# Mutating an antibody Fv against a MaoC-like domain

A phenylalanine gave this site its character, lying in a loop between an arginine and a threonine, with a lysine and a proline just beyond. It belonged to the target, a MaoC-like domain-containing protein from Actinomycetota, and the binder was an antibody Fv. All structures and binding effects here were model predictions, and experiments might show something different.

Target sequence: MSRRTFDSVSVGDTFGPTEVAVERETLVAYANASGDQNPIHQDEAFAKSVGLPDVIAHGMWTMGATSSVLVEWVGDPGAVLDIGTRFTKPVVVPVDGSAVTVTGVVKSADEETRSVLVDLTTVCGEDKVLGRCQARVALA

Starting Fv: VH: QVQLVQSGAEVKKPGASVKVSCKASGYTFIYGETHWVRQAPGQGLEWMGYIFVVYSDIKYNEKFKGKATMTSDTSASTAYMELSSLRSDDTAVYYCARDSDDTYDFDYWGQGTTVTVSS VL: DIVMTQSPSTLSASVGDRVTITCKASQSVNKYVAWYQQKPGKAPKLLISDASSLQSGVPSRFSGSGSGTEFTLTISSLQPDDFATYFCQQNYTESPTFGQGTKLEIK

Predicted structure:
Amino acid sequence: MSRRTFDSVSVGDTFGPTEVAVERETLVAYANASGDQNPIHQDEAFAKSVGLPDVIAHGMWTMGATSSVLVEWVGDPGAVLDIGTRFTKPVVVPVDGSAVTVTGVVKSADEETRSVLVDLTTVCGEDKVLGRCQARVALA
Amino acid sequence: QVQLVQSGAEVKKPGASVKVSCKASGYTFIYGETHWVRQAPGQGLEWMGYIFVVYSDIKYNEKFKGKATMTSDTSASTAYMELSSLRSDDTAVYYCARDSDDTYDFDYWGQGTTVTVSS
Amino acid sequence: DIVMTQSPSTLSASVGDRVTITCKASQSVNKYVAWYQQKPGKAPKLLISDASSLQSGVPSRFSGSGSGTEFTLTISSLQPDDFATYFCQQNYTESPTFGQGTKLEIK
């Protein structure tokens, strides 16, 4: 594995936009793997009965999609020291599928620890689906 | 019109439990975080926790873990908060409130439920 | 927990006065402060979010400012309807905390 080097990064650098697709099969697979079988993720009729336009992705799927884009940029999953967010608007997944789009911005750099803070923006259409999403990343 | 309507006042003896309801209307209940805030007589506001149904996300203020249990009934658009092992210092007004998107700003509040714990 | 300290605890003022209430955070909360108004026997009402953003339906005589650790709520010309208790709240963290309140009384 080859981590992105600290000296190659400047505050204000961006990465993305990167699209991560999600389909109905994605939600079934995630429910089985996570054990979260809430019907709002798989049962269209139930989701609509509670006021959603359709089934929605699990929040932790969205977090996983977001972190995967960050990991691709840094080149090493072990470089992500922490990541945090608030869940906000859901990712609605119609029968034709949906996607999230992830953009990152380097907000600050710490020379002593050779780490950066990255702000991550994750959207589905025009909706920001993660709030205050930020990660600390150790660079080489 | 966004509206939160709470159950009526309760008088309980020490050691009992109470379950306060908060019925939401005018928005999609499971998209909204429902927060609980208490106000003891003559005191300020104290955040107790929230339930966010769409993400199966429940968070308690550490002070109220073991005292409060937050649940919901999605089909009734209703949040509940149960207080167990009541003591006299649990006497307060208990509010439910909706979180504004992205902020922990409480833009709509229930009318409050007075819980009185006395021998 | 982040402690929010309001001053003054009680404020006596007359209709038409300009009043200012201050809220101090024990550490930086960026701009993530809300202000609430509460009248006796009523639920709090959100006035201001993100330090300075006025909520819909709130009269323009209310304003907020500040960032970091110091925040103010200002009422430019006090009206009879404004006599109430005011609370600041930080929501920078996932454990929001309120100031102890400022009671605004008629002089």

Binder residues carry H: or L: for the heavy or light chain, and target residues have no prefix. Numbering runs sequentially along each chain and follows no antibody scheme. Each step was compared with the current lead, initially the starting Fv.

## Step 1: H:p.Thr103Asp

H:Thr103, in CDR-H3, only grazed Arg86 and Arg132. The aspartate variant brought no predicted gain or loss and was not kept. The new residue formed salt bridges with both arginines, packed against Gly131 and Arg132, and made a backbone hydrogen bond to Arg132. The cost of stripping water from these charges may have cancelled their attraction.

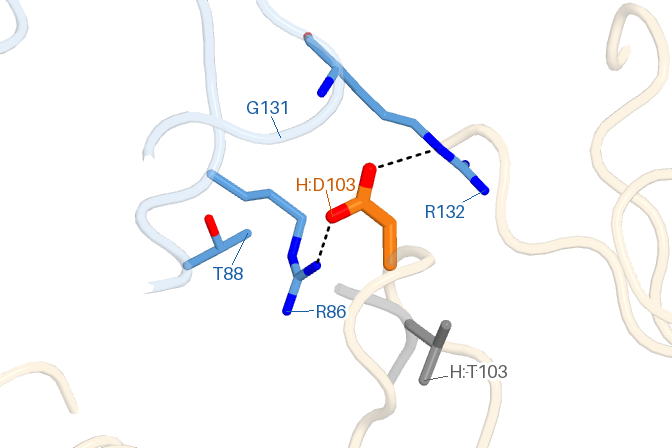
H:p.Thr103Asp, with the old side chain in gray, the new one in orange, and target residues Arg86, Thr88, Gly131 and Arg132 in blue. Here and below, any dashes link polar atoms that lie close in one sampled model; the text counts only contacts that most of the models share.

## Step 2: H:p.Tyr31Pro, H:p.Phe52Val and L:p.Tyr92Asn

H:Tyr31 in CDR-H1 rested on Leu52 and Pro90, H:Phe52 in CDR-H2 lay against Phe87, and L:Tyr92 in CDR-L3 brushed Arg132. With proline, valine and asparagine in their places, the target was predicted to be engaged less well than by the current lead. The variant could not be placed reliably. Lost aromatic packing was a plausible cause, though no single mutation could be blamed.

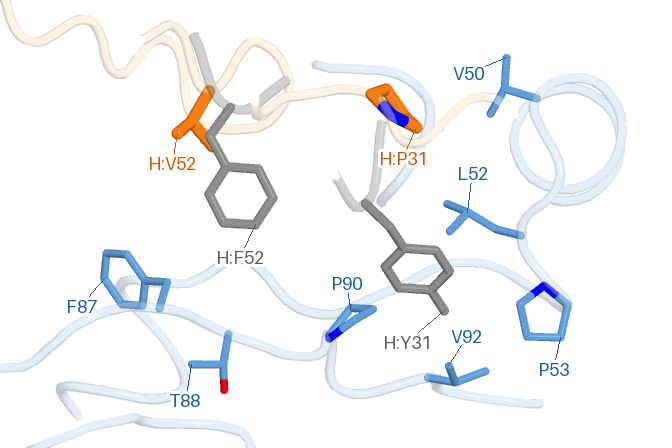
H:p.Tyr31Pro and H:p.Phe52Val laid onto the earlier design's pose, near target Leu52, Phe87 and Pro90.

## Step 3: L:p.Tyr92Phe

This mutation removed just the hydroxyl from L:Tyr92, at the fringe of Arg132. In this binder, it reduced predicted binding. No dependable pose emerged, and so faint an original contact did not explain the loss.

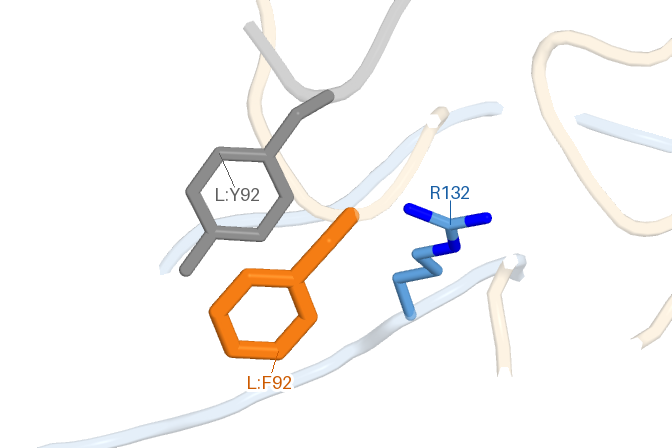
L:p.Tyr92Phe beside target Arg132.

## Step 4: H:p.Val54His

H:Val54, in CDR-H2, sat against Ile56. The histidine variant was predicted to bind worse and was dropped. Its position on the target was uncertain, but a larger, more polar ring probably suited this aliphatic surface less well than compact valine.

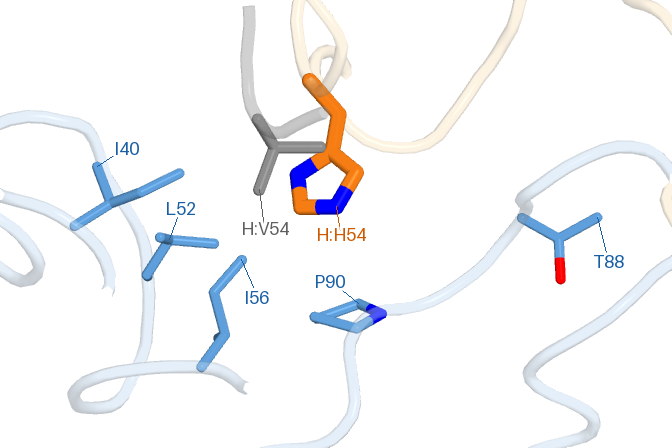
H:p.Val54His among target Ile40, Leu52, Ile56 and Pro90.

## Step 5: H:p.Tyr55Asn, H:p.Asp102Ile and H:p.Tyr104Ala

H:Tyr55, in CDR-H2, covered Gly59 and Phe87 and hydrogen-bonded to the Lys89 backbone. In CDR-H3, H:Asp102 skimmed Arg86 and Thr88, while H:Tyr104 leaned on Arg86. With asparagine, isoleucine and alanine substituted, modelled engagement was poorer than for the current lead. There was no trustworthy complex to inspect. Removing the rings may have cost buried surface, although the mutations' effects could not be separated.

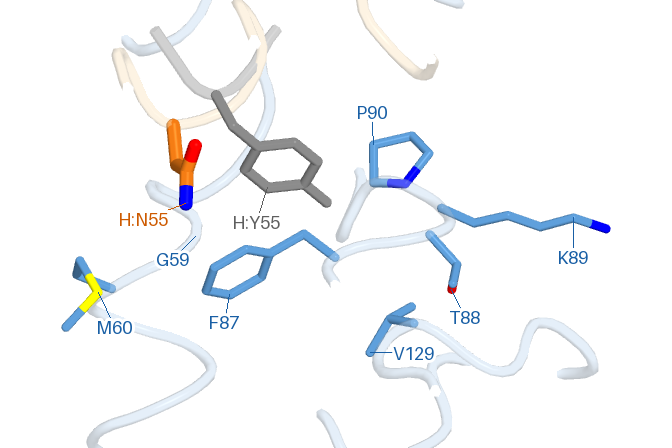
H:p.Tyr55Asn with target Gly59, Phe87, Thr88, Lys89 and Pro90.

## Step 6: H:p.Val54Leu, H:p.Asp101Lys and H:p.Tyr104Phe

H:Val54 touched Ile56, H:Asp101 in CDR-H3 just reached Thr88 and Lys89, and H:Tyr104 lay on Arg86. Changing them to leucine, lysine and phenylalanine weakened computed binding. The pose was unresolved. A lysine brought near Lys89 might have been repelled, but leucine's extra bulk or the missing hydroxyl could equally have contributed.

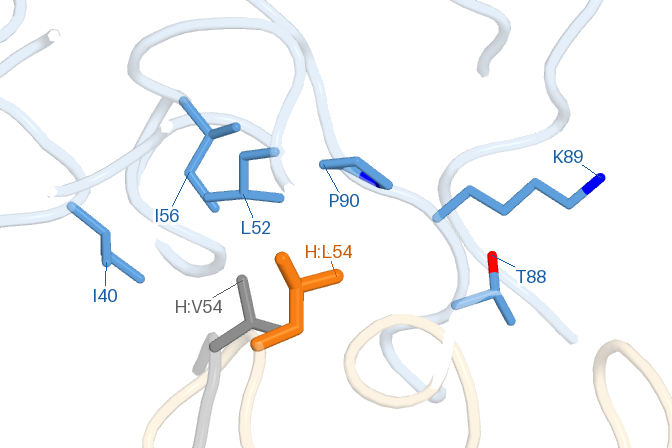
H:p.Val54Leu near target Ile40, Leu52, Ile56 and Pro90.

## Step 7: H:p.Tyr55Trp

Tryptophan replaced H:Tyr55, which had contacted Gly59, Phe87 and the Lys89 backbone. This variant was a keeper, predicted to bind far better, and it became the current lead.

The indole retained Gly59 and Phe87, extended to Ile56 and Pro90, and hydrogen-bonded to the backbone of Thr88 instead of Lys89. Elsewhere, H:Tyr104 gained packing against Thr88, and H:Thr28 lost touch with Gly51. A glycine in a helix, such as Gly59, leaves room for a flat ring to approach closely. Tryptophan probably filled that hydrophobic space more completely while still offering a hydrogen-bond donor.

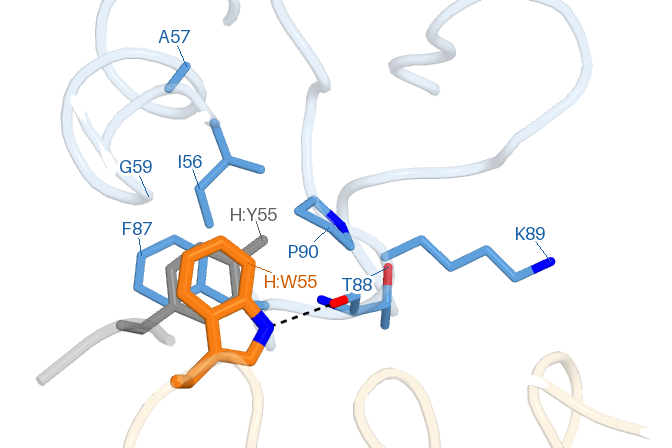
H:p.Tyr55Trp with target Ile56, Gly59, Phe87, Thr88 and Pro90.

## Step 8: H:p.Tyr104Phe

In the new lead, H:Tyr104 spread across Arg86, Thr88, Gly131 and Arg132. With phenylalanine in place, the target was predicted to be held less well, so tyrosine stayed.

The ring kept only its contact with Arg86. Salt bridges appeared from H:Asp102 to Lys128 and from L:Glu94 to Arg86, as did a backbone hydrogen bond from L:Tyr92 to Arg132, but they evidently did not compensate. In these surroundings, the hydroxyl may have helped to seat the ring.

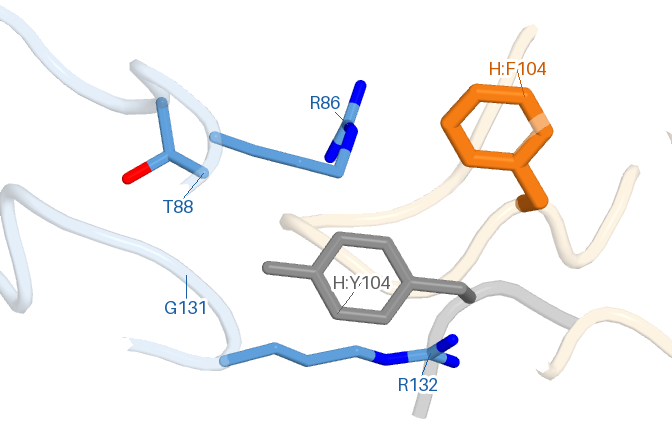
H:p.Tyr104Phe beside target Arg86, Thr88, Gly131 and Arg132.

## Step 9: H:p.Gly32Tyr

H:Gly32, in CDR-H1, had no consistent contact with the target. In this binder, tyrosine there boosted predicted binding, and it was carried forward alongside H:Trp55. The new ring scarcely reached Lys89, too little to explain the gain. Replacing a flexible glycine might have steadied the loop.

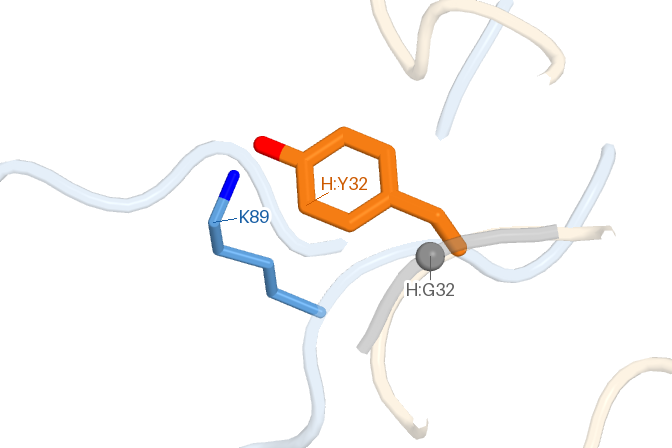
H:p.Gly32Tyr near target Lys89.

## Step 10: H:p.Tyr104Phe alongside H:Tyr32

H:Tyr104, now resting on Arg86, Thr88 and Arg132, was again changed to phenylalanine. The variant was dropped, with far worse predicted binding. The ring once more retained only Arg86, although H:Tyr32 gained packing and a hydrogen bond with Lys89. This strengthened the inference that the hydroxyl helped position the ring among its existing neighbours.

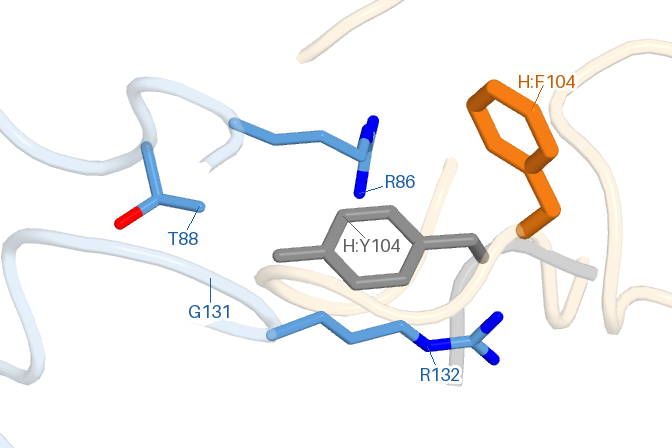
H:p.Tyr104Phe with target Arg86, Thr88, Gly131 and Arg132.

## Step 11: H:p.Trp55Ser, L:p.Asp50Ser and L:p.Tyr92His

H:Trp55 lay among Ile56, Gly59, Phe87 and Pro90 and bonded to the Thr88 backbone, whereas L:Asp50 in CDR-L2 and L:Tyr92 merely brushed Arg132. With the serines and histidine in place, computed engagement fell far below that of the current lead. No convincing pose remained. Losing the indole seemed the likeliest cause, but L:Tyr92 had also been sensitive on its own, and the light-chain mutations could have shared the blame.

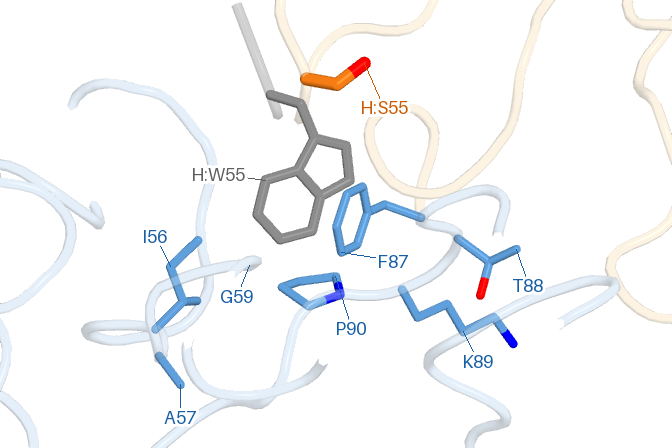
H:p.Trp55Ser among target Ile56, Gly59, Phe87, Thr88 and Pro90.

## Step 12: H:p.Thr103Pro

In the current lead, H:Thr103 made a backbone hydrogen bond to Arg132. Proline left predicted binding essentially unaltered, and threonine was retained. The proline had no steady target contact, while H:Tyr32 gained a hydrogen bond to Lys89 and L:Glu94 settled against Arg86. Either these offset the lost bond or that bond had contributed little.

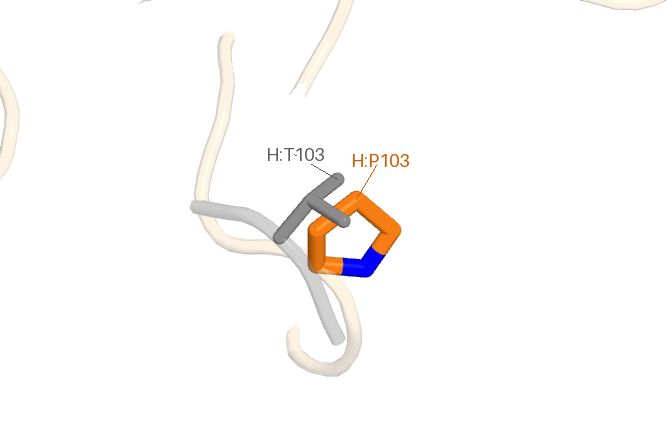
H:p.Thr103Pro, with no target residue close enough to be drawn.

## Step 13: H:p.Phe52Gln, H:p.Asp101Thr and L:p.Tyr32Asp

H:Phe52 pressed against Phe87 and Thr88, H:Asp101 now formed a salt bridge with Lys89, and L:Tyr32 in CDR-L1 lay along Arg132. The variant carrying glutamine, threonine and aspartate was expected to bind far worse and was set aside.

H:Gln52 hardly reached Phe87 and Thr88, and H:Thr101 traded the salt bridge for packing against Thr88. L:Asp32 stayed against Arg132 and added a salt bridge to it. That ion pair apparently could not repay the combined losses, whose individual weights remained unknown.

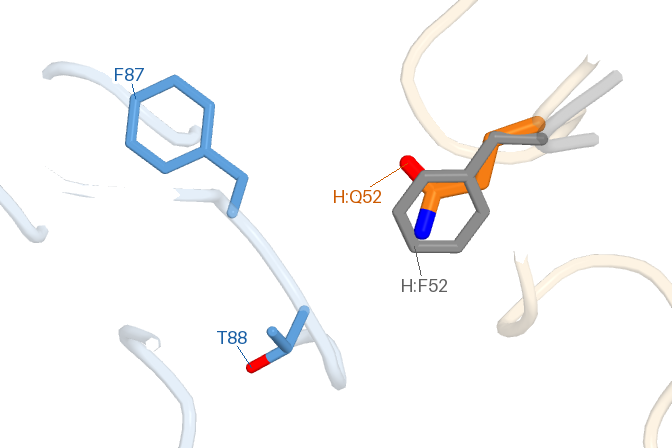
H:p.Phe52Gln beside target Phe87 and Thr88.

## Step 14: H:p.Glu33Gln, H:p.Asp99Leu and H:p.Tyr104Phe

H:Glu33 in CDR-H1 and H:Asp99 in CDR-H3 each formed a salt bridge with Arg86, and H:Tyr104 covered Arg86, Thr88 and Arg132. With glutamine, leucine and phenylalanine in place, the target was predicted to be engaged better than by the current lead, and all three were carried forward.

H:Gln33 and H:Leu99 only grazed Arg86, yet H:Phe104 now packed across Arg86, Thr88, Gly131 and Arg132, and H:Tyr32 hydrogen-bonded to Lys89. Introduced alone, the same phenylalanine had lost most of that surface. Perhaps tyrosine suited the acidic surroundings and phenylalanine the less polar ones, or the acids had been costly to bury. The gain could be credited only to the combination.

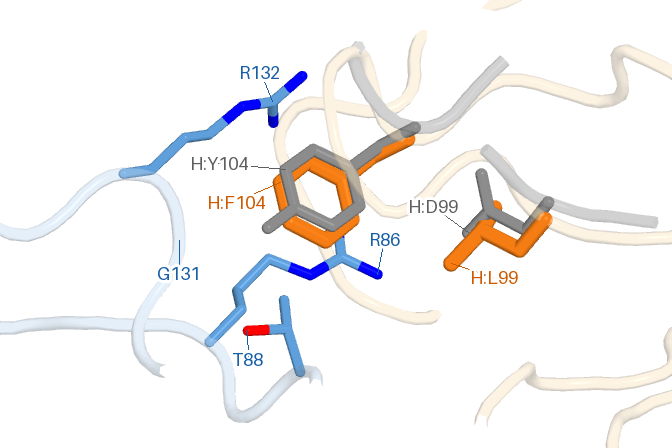
H:p.Tyr104Phe and H:p.Asp99Leu with target Arg86, Thr88, Gly131 and Arg132.

## Step 15: H:p.Asp102Leu

H:Asp102 made only glancing contact with Lys128. In this binder, leucine did not appreciably alter modelled binding, so aspartate stayed. The leucine found no lasting partner on the target, which suggested a peripheral position.

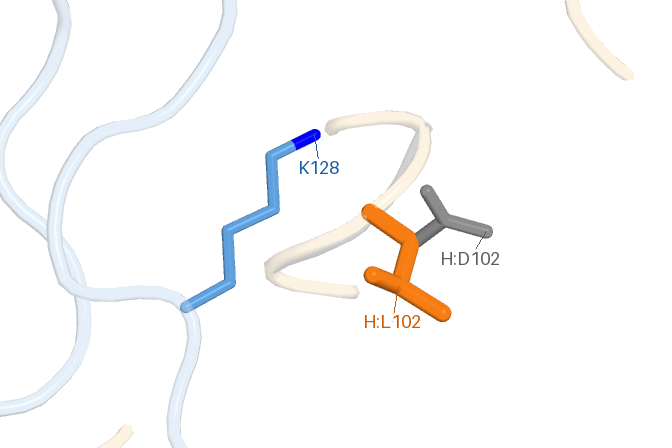
H:p.Asp102Leu near target Lys128.

## The resulting Fv

The best design was the variant from step 14, predicted to bind far better than the start and with a confidently modelled interface. It carried H:p.Gly32Tyr, H:p.Glu33Gln, H:p.Tyr55Trp, H:p.Asp99Leu and H:p.Tyr104Phe, with the light chain unchanged.

Final Fv: VH: QVQLVQSGAEVKKPGASVKVSCKASGYTFIYYQTHWVRQAPGQGLEWMGYIFVVWSDIKYNEKFKGKATMTSDTSASTAYMELSSLRSDDTAVYYCARLSDDTFDFDYWGQGTTVTVSS VL: DIVMTQSPSTLSASVGDRVTITCKASQSVNKYVAWYQQKPGKAPKLLISDASSLQSGVPSRFSGSGSGTEFTLTISSLQPDDFATYFCQQNYTESPTFGQGTKLEIK

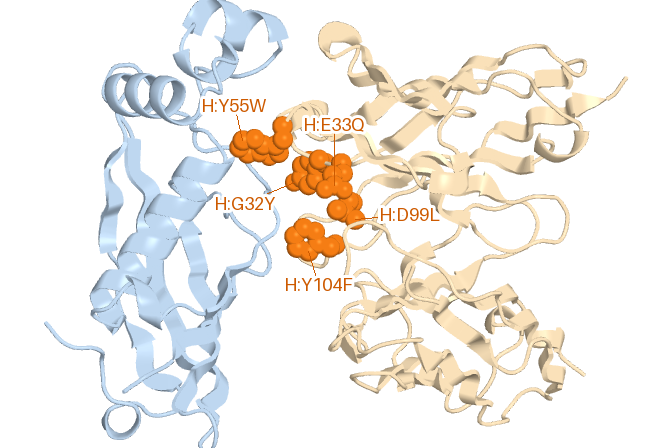
The whole final complex, with the target in pale blue, the binder in pale orange and the side chains that differ from the start as orange spheres.

## What this target wanted from a binder

Above all, the predictions favored a large aromatic side chain with a hydrogen-bond donor, H:Trp55, against Ile56, Gly59, Phe87, Pro90 and the Thr88 backbone. Around it, H:Phe52 covered Phe87 and Thr88, H:Tyr31 and compact H:Val54 met Pro90, and H:Ile30 lay on Gly51 and Leu52. Lys89 had polar partners in H:Asp101 and H:Tyr32, the latter preferred over glycine.

At Arg86 and Arg132, the predictions favored ring packing, supplied by H:Phe104 across both and L:Tyr32 on Arg132, with hydrogen bonds from L:Asn91. H:Phe104 was favored only together with neutral H:Gln33 and H:Leu99, and tyrosine did better while the acids remained. H:Asp102 and H:Thr103 tolerated the single mutations tried, without benefit.

The predictions argued against histidine in place of H:Val54, removing the hydroxyl of L:Tyr92, and combinations that swapped the CDR-H2 aromatics for small or polar residues. Nor did they reward adding acids simply because the site was basic, since no variant that placed a new acid against these arginines was predicted to bind better.